# Editing a helical minibinder against a bacterial ferredoxin

The target was a bacterial ferredoxin, and the site was a largely helical surface of hydrophobic side chains interspersed with acidic ones.

Target sequence: MSHHLTEAVKACITACDECATECGNCFTHMVGKESSNDCPACCIECAAMCRMCADAMARNSPFQKEICALCAKICDWCAEQCDAHDMDHCKRCAEACRRCAEACRSMGG

Starting binder, 92 residues: GALEALAAFSEEAIEEAEGFSGEDMDNAFDLYQALAQEAFDRMSEALRGASEEEAEEVLEIYMREMRALFRFQRRALRNSPSFRRRMVRALS

Modelled complex:
């Protein structure tokens, strides 16, 4: 039986979980407020994708590389949207999204 | 074949998302969640049998569907206090 949960896989799962948490926090603080871009709506998509990606890796899904590649793209988008807002929860979210995107890209490489 | 079936289901889901009016936005959260989960499940199952070339097309189909769902989500966030409350709860 091969050991799937290597340190690299666990680090990526952690990055996805942290990203989902920060996206949820950003959404909660921004919902209902005026926004000129896709924040905080993008946080819904990013949080959901990060949870799906973490779950796929935890289950050793045969599709995890494809799911991670998609997650990285969504995280890049969300980071860009949140970077446009100069608030602590938006900055934390953007940073978590960038870390998650980088980790997810490494899972495809 | 399988890609044609995936595209057909995806187009049906897109039509449902785009046709959803503000008249029944109290049900928007449940519909959004169902459509989002179904889109992901269809993509995941389609990848199961896909060649490397087909996988790219599968992801393209999924992304088109997700863009339509994002437009739906934006309308729901704007027009439905219940959608906002339930989404906060779901993400907390």
């Amino acid at each position: 039986m091969s050991h799937h949960l290597t340190e690299a896989v666990k680090a990526c799962i952690t990055a996805c979980d942290e990203c989902a948490t920060e996206c949820g926090n950003c959404f909660t603080h921004m919902v209902g407020k005026e926004s000129s871009n896709d924040c905080p709506a993008c946080c819904i998509e990013c949080a959901a994708m990060c949870r799906m990606c973490a779950d796929a890796m935890a289950r050793n899904s045969p599709f995890q590389k494809e799911i991670c590649a998609l997650c990285a793209k969504i995280c890049d988008w969300c980071a860009e949207q949140c970077d446009a807002h100069d608030m602590d929860h938006c900055k934390r979210c953007a940073e978590a999204c960038r870390r998650c995107a980088e980790a997810c890209r490494s899972m495809g490489g | 074949g399988a890609l044609e079936a995936l595209a057909a289901f995806s187009e049906e889901a897109i039509e449902e998302a785009e046709g959803f009016s503000g008249e029944d936005m109290d049900n928007a959260f449940d519909l959004y969640q169902a459509l989002a989960q179904e889109a992901f499940d269809r993509m995941s199952e389609a990848l199961r049998g896909a060649s490397e070339e087909e996988a790219e097309e599968v992801l393209e189909i999924y992304m088109r569907e997700m863009r339509a769902l994002f437009r739906f989500q934006r309308r729901a966030l704007r027009n439905s206090p219940s959608f906002r409350r339930r989404m906060v709860r779901a993400l907390s």

Binder helix 2 reached target Ile44, Met52 and Phe63, helix 3 crossed Asp38, Ala41, Glu45 and Leu70, and helix 4 covered Phe27. Every structure here was predicted, and every binding outcome was inferred from those models without any measurement.

Each design made two binder edits to the working design, meaning the best one up to that point.

## Design 1: leucine 77 to phenylalanine, arginine 84 to lysine

Predicted affinity fell sharply relative to the start. Leu77 in helix 3 had nestled among target Phe27, Ala41 and Ile44, while Arg84 in helix 4 met target Val31. The variant could not be placed reliably, so crowding by the rigid ring was only one possible cause.

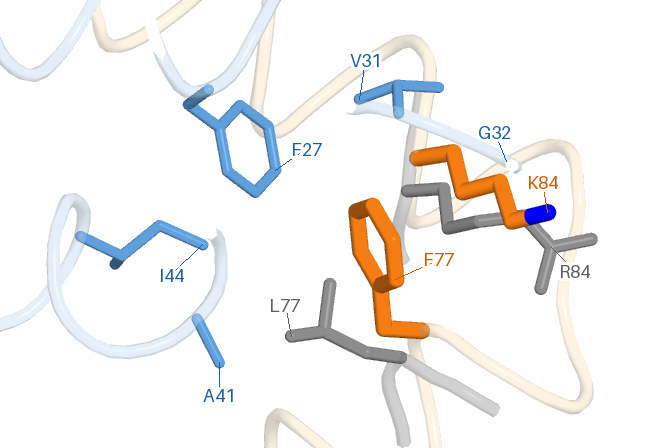
Leucine 77 to phenylalanine and arginine 84 to lysine near target Phe27, Val31 and Ile44, with old side chains gray, new ones orange and target residues blue. Each close-up shows one of several predicted models, with close polar atoms joined by dashes; the discussion ignores those that don't recur across predictions.

## Design 2: serine 44 to tryptophan, arginine 48 to isoleucine

This pair badly underperformed the start in silico. On helix 2, Ser44 had grazed target Phe63 and Arg48 had rested against it. A bulky indole may have been hard to accommodate, but no dependable binding geometry emerged to show this.

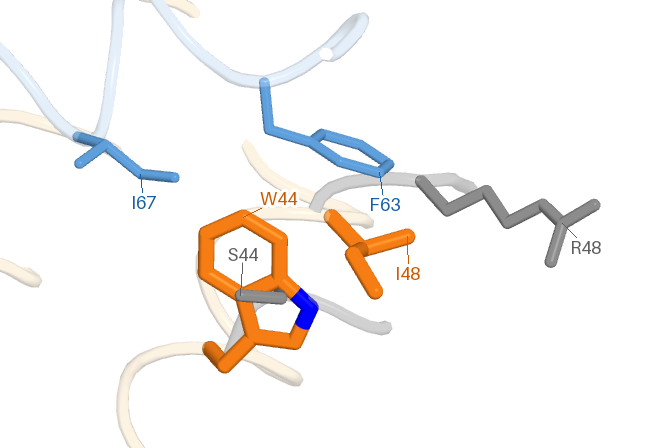
Serine 44 to tryptophan and arginine 48 to isoleucine beside target Phe63 and Ile67.

## Design 3: phenylalanine 40 to glutamine, leucine 47 to valine

The modelled interface deteriorated severely, leaving the binder's position uncertain. From helix 2, Phe40 had covered target Met52 and Ile67, and Leu47 had met Phe63 and Glu66. Both the polar amide and the shorter branch offered less hydrophobic surface, a plausible source of the loss.

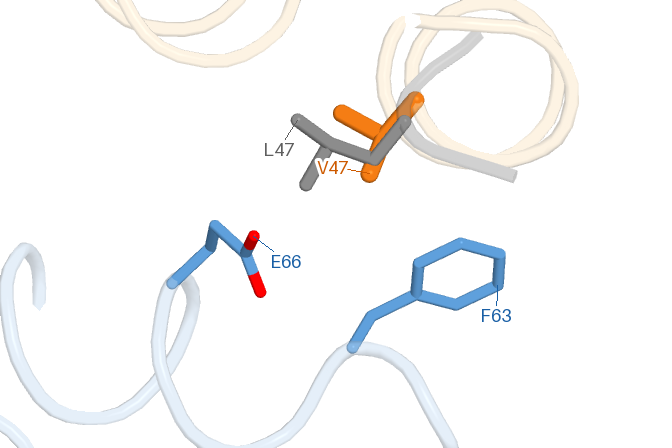
Leucine 47 to valine beside target Phe63 and Glu66.

## Design 4: methionine 63 to isoleucine, glutamine 73 to histidine

Together these helix 3 edits were predicted to be very harmful. Met63 had touched target Leu70, and Gln73 had hydrogen-bonded to target Glu45 and the Ala41 backbone. The stiffer replacements perhaps fitted poorly, though the model was too uncertain to reveal their contacts.

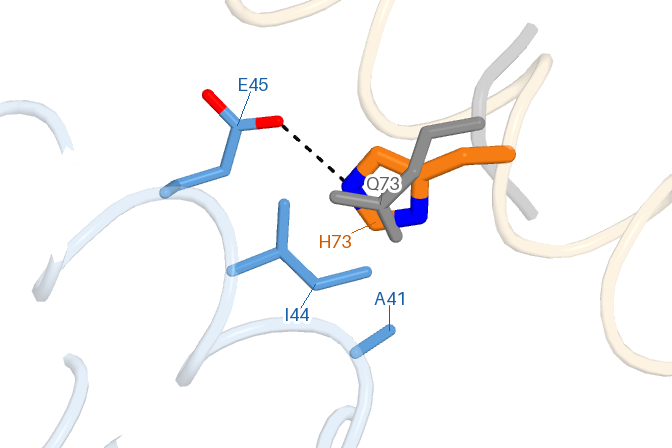
Glutamine 73 to histidine among target Ala41, Ile44 and Glu45.

## Design 5: glutamine 73 to phenylalanine, arginine 74 to serine

Predicted affinity fell steeply, and no convincing complex formed. Phenylalanine could not supply the hydrogen bonds of binder Gln73, nor serine the salt bridge from binder Arg74 to target Asp38. Either edit could have been responsible.

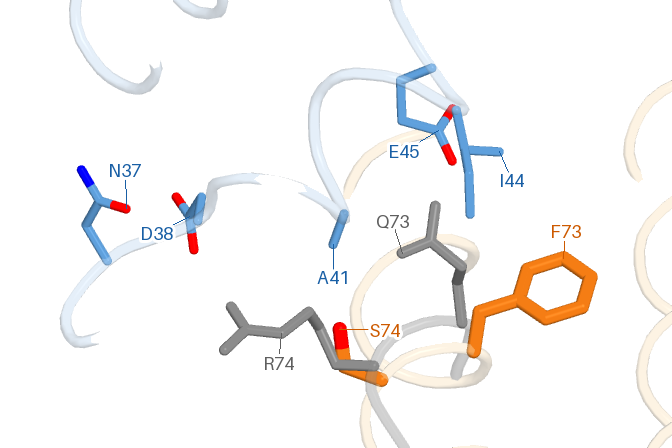
Glutamine 73 to phenylalanine and arginine 74 to serine, laid onto the earlier design's pose, near target Asp38, Ala41 and Glu45.

## Design 6: methionine 66 to tyrosine, valine 88 to tryptophan

In silico, this design underperformed by a wide margin. Met66 in helix 3 had only brushed target Glu45, and Val88 in helix 4 had leaned on target Phe27. The larger rings may have lacked room, but their placement remained unresolved.

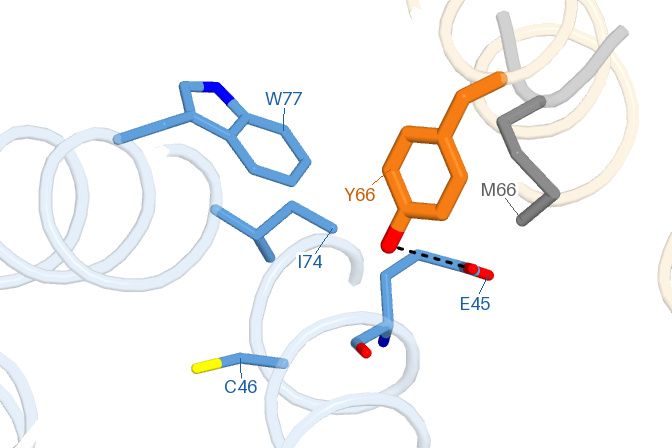
Methionine 66 to tyrosine near target Glu45, Ile74 and Trp77.

## Design 7: methionine 66 to arginine, arginine 74 to tyrosine

The modelled interface deteriorated greatly, and the start remained the working design. Binder Arg66 might in principle have paired with target Glu45, but no trustworthy arrangement appeared. As in design 5, the charge facing target Asp38 was removed, suggesting without proving that this salt bridge mattered.

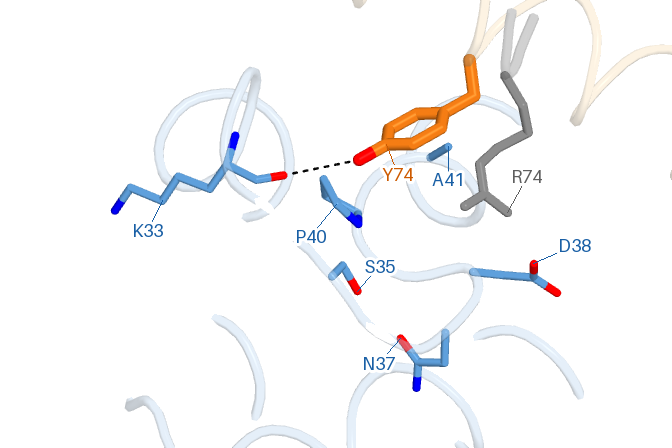
Arginine 74 to tyrosine near target Asn37, Asp38 and Ala41.

## Design 8: alanine 36 to glutamine, leucine 91 to methionine

Predicted affinity rose, and both edits entered the working design. In helix 2, Ala36 had made no steady contact, whereas Gln36 reached target Met52. In helix 4, Met91 kept leucine's contacts with target Gly24, Phe27 and Ile44 and added Ala47. Longer reach at either position may have outweighed binder Val88 parting from target Phe27.

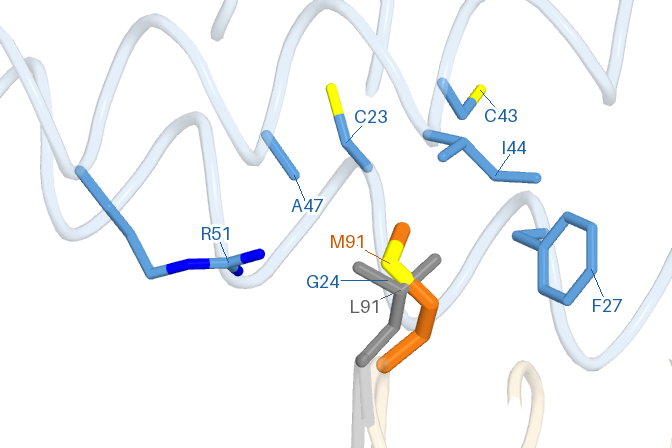
Leucine 91 to methionine among target Gly24, Phe27, Ile44 and Ala47.

## Design 9: phenylalanine 70 to tyrosine, serine 92 to threonine

The combination was predicted to be harmful and was dropped. Binder Tyr70 retained the ring's contacts with target Asp38, Ala41, Glu45 and Trp77 and added a hydrogen bond to Asp38. Terminal Thr92, like serine, merely skimmed target Thr28, while binder Gln36 lost target Met52. The new bond perhaps failed to repay the cost of stripping water from a hydroxyl.

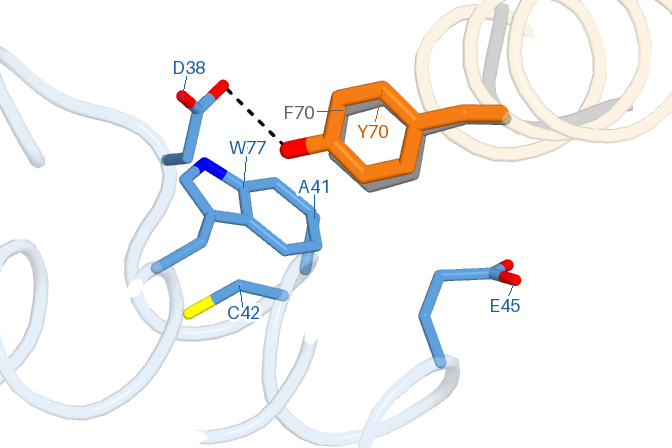
Phenylalanine 70 to tyrosine among target Asp38, Ala41, Glu45 and Trp77.

## Design 10: tyrosine 62 to phenylalanine, glutamine 73 to alanine

These edits were predicted to be harmless, but brought no gain and were not kept. Binder Phe62 met target Met49 and Leu70 as tyrosine had. Binder Ala73 gave up glutamine's hydrogen bonds and scarcely reached target Ile44, so those bonds appeared dispensable. Along helix 2, Phe40 gained target Ala48, and Met43 replaced Gln36 against target Met52.

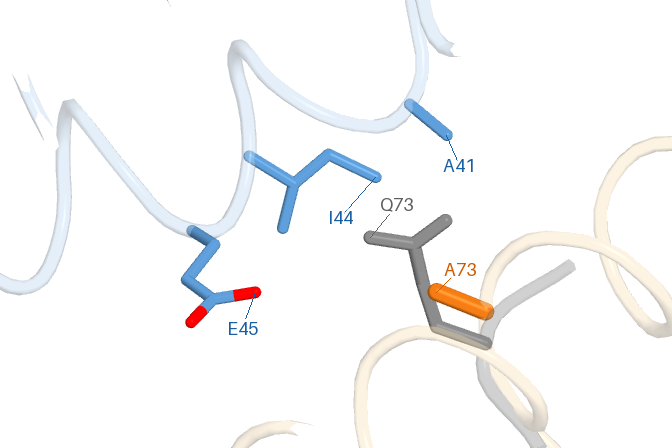
Glutamine 73 to alanine near target Ala41, Ile44 and Glu45.

## Design 11: alanine 55 to phenylalanine, glutamine 73 to leucine

The modelled interface improved, making this the working design. Early in helix 3, where Ala55 had lacked a steady partner, Phe55 lay against target Phe63 and Glu66, and nearby Leu59 gained target Leu70. Binder Leu73 still met target Ala41 and Ile44, without hydrogen bonds. Broader nonpolar coverage probably helped, although neither edit was tested alone.

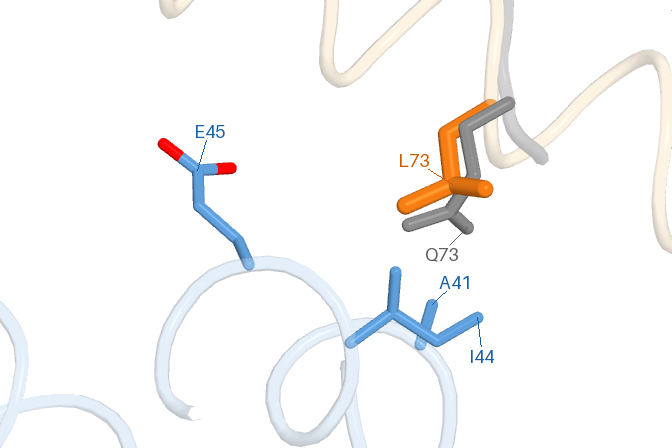
Glutamine 73 to leucine near target Ala41, Ile44 and Glu45.

## Design 12: valine 88 to alanine, methionine 91 to leucine

Predicted affinity fell far below that of design 11. Binder Val88 had by then settled against target Val31, but alanine only grazed target Phe27 and Thr28. Binder Leu91 held target Phe27 and Ile44 but lost Gly24. Shortening both side chains likely loosened helix 4's fit.

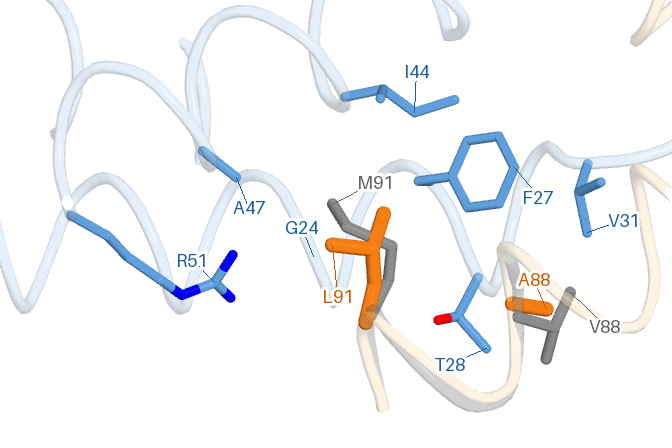
Valine 88 to alanine and methionine 91 to leucine near target Gly24, Phe27, Val31 and Ile44.

## Design 13: phenylalanine 40 to methionine, leucine 73 to tryptophan

This variant greatly underperformed in silico and was discarded. Binder Met40 kept target Met52 but lost Ile67, while binder Trp73 traded target Ala41 for Glu45. Binder Met66 gained Glu45 too, yet Phe55 and Leu59 parted from target Phe63 and Glu66, respectively. Losing one ring or inserting the other may have shifted helix 3.

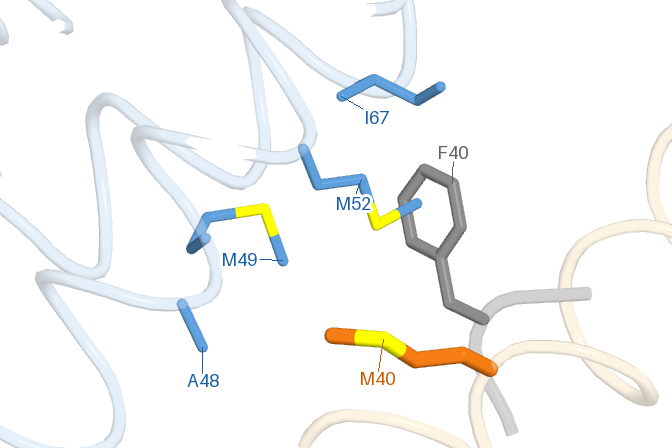
Phenylalanine 40 to methionine near target Ala48, Met52 and Ile67.

## Design 14: glutamine 37 to leucine, tyrosine 62 to phenylalanine

Predicted affinity was essentially unchanged, and design 11 stayed the working design. Position 37 in helix 2 had no steady target contact in either form, and either ring at 62 met target Leu70. Binder Phe40 exchanged target Ile67 for Ala48. As in design 10, the tyrosine hydroxyl seemed unimportant.

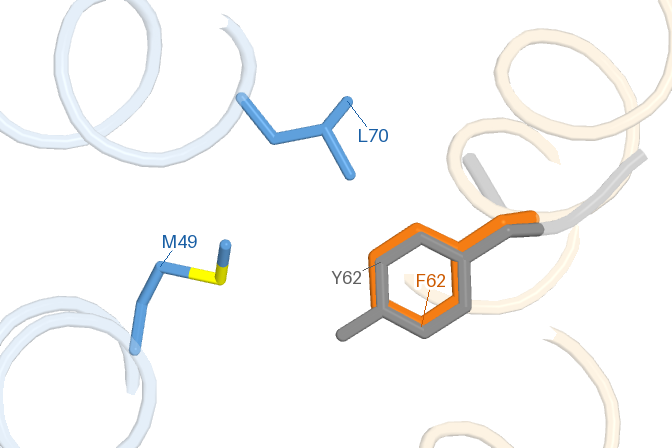
Tyrosine 62 to phenylalanine beside target Met49 and Leu70.

## Design 15: phenylalanine 40 to histidine, methionine 91 to histidine

The modelled interface deteriorated drastically, and neither edit was retained. Binder His40 kept target Met52 but lost Ile67, and binder His91 kept target Gly24 and Ile44 but lost Phe27. Polar imidazole rings were probably poor partners for these hydrophobic patches.

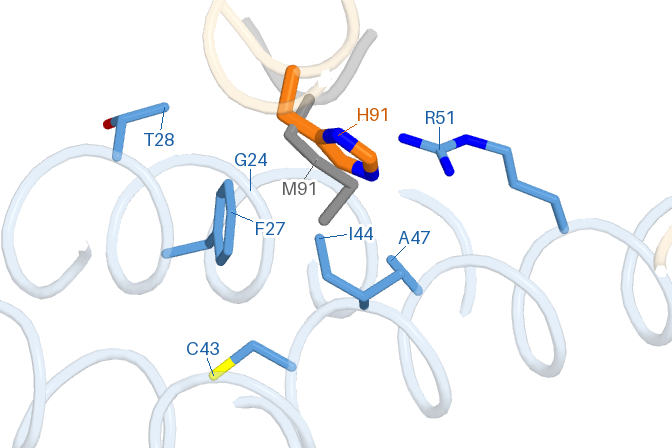
Methionine 91 to histidine among target Gly24, Phe27 and Ile44.

## Design 16: serine 44 to glutamate, leucine 73 to alanine

This pair outperformed design 11 in silico and was carried forward. Where binder Ser44 had only brushed target Phe63, Glu44 formed a salt bridge with target Arg59 and a hydrogen bond to Ser61. Binder Ala73 largely withdrew from target Ala41 and Ile44. Elsewhere on the binder, Met43 gained target Ile67 and Phe70 lost target Cys42. The complementary charge was the likelier contributor, though it was not isolated.

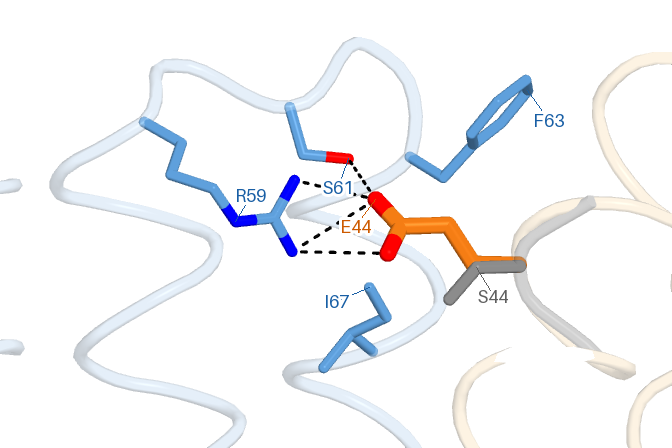
Serine 44 to glutamate near target Arg59, Ser61 and Phe63.

## Design 17: arginine 48 to proline, phenylalanine 70 to alanine

Predicted affinity fell relative to design 16. Binder Ala70 kept only target Trp77, abandoning Asp38, Ala41 and Glu45. Binder Pro48 still touched target Phe63, but proline may have disturbed helix 2, where Met43 lost target Ile67 and Glu44 its bond to Ser61. Gains elsewhere, including a hydrogen bond from binder Gln36 to target Glu45, did not compensate.

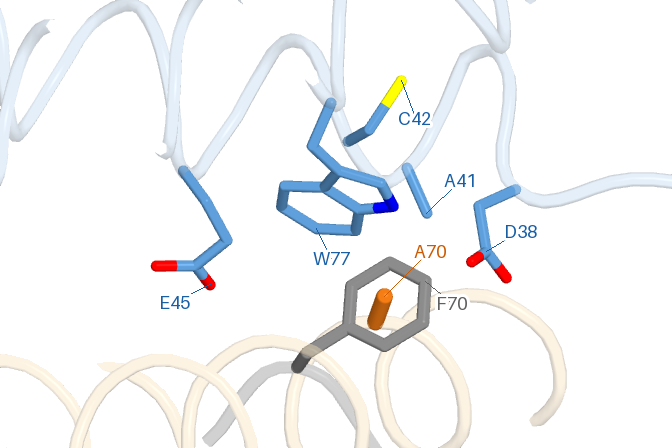
Phenylalanine 70 to alanine near target Asp38, Ala41, Glu45 and Trp77.

## Design 18: alanine 73 to leucine, leucine 77 to tyrosine

These edits were jointly predicted to be harmful and were set aside. Binder Leu73 regained target Ile44. Binder Tyr77 kept target Phe27 but left Ala41 and Ile44 for Val31, Pro40 and a hydrogen bond to the Gly32 backbone. Despite other gains, binder Tyr32, Met43 and Met91 each lost a partner, suggesting that the added bulk displaced established packing.

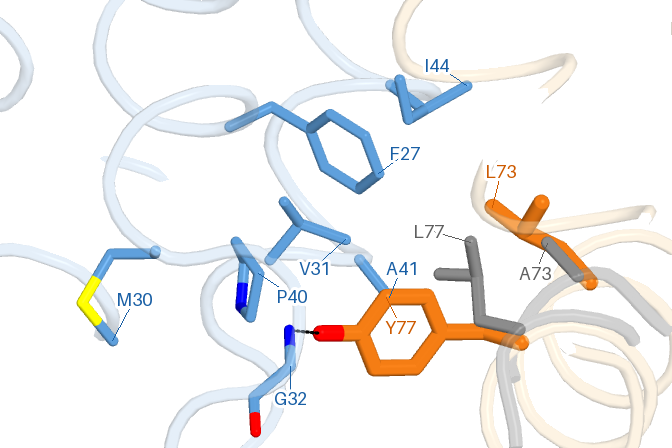
Alanine 73 to leucine and leucine 77 to tyrosine near target Phe27, Val31, Gly32 and Ile44.

## The resulting binder

Design 16 was the overall best and far outperformed the start in silico. It carried alanine 36 to glutamine, serine 44 to glutamate, alanine 55 to phenylalanine, glutamine 73 to alanine and leucine 91 to methionine.

Final sequence: GALEALAAFSEEAIEEAEGFSGEDMDNAFDLYQALQQEAFDRMEEALRGASEEEFEEVLEIYMREMRALFRFARRALRNSPSFRRRMVRAMS

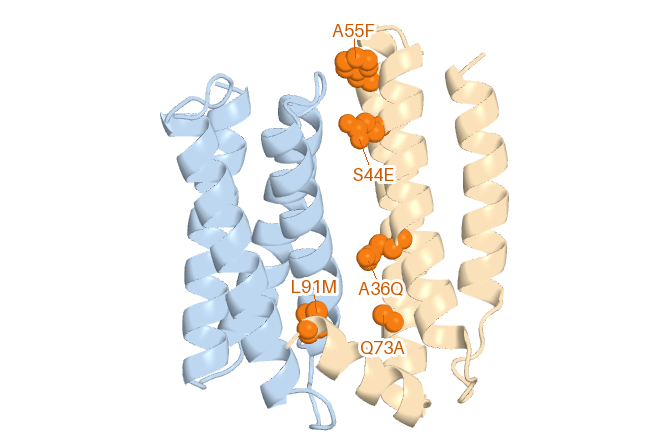
The whole final complex, with the target pale blue, the binder pale orange and side chains that differ from the start as orange spheres.

## What this target wants from a binder

The predictions favored broad hydrophobic coverage, although paired edits left individual contributions uncertain. Aromatic rings suited binder position 40 against target Met52 and Ile67, position 55 against Phe63, and position 70 against Ala41 and Trp77. Flexible nonpolar chains, namely binder Leu77, Met87 and Met91, suited target Phe27 and Ile44, while binder Met43, Leu59, Met63 and a ring at 62 surrounded target Leu70.

The favored charges had specific partners: binder Glu44 with target Arg59, and binder Arg74 with target Asp38. Binder Tyr32 supplied a hydrogen bond to target Glu45, but position 73 needed none and accepted alanine or leucine.

The models disfavored designs with rings at binder positions 73 or 77, polar residues at 40 or 91, or replacements for Phe70 or Arg74. An extra hydrogen bond was no guarantee of higher predicted affinity, particularly when existing packing was lost.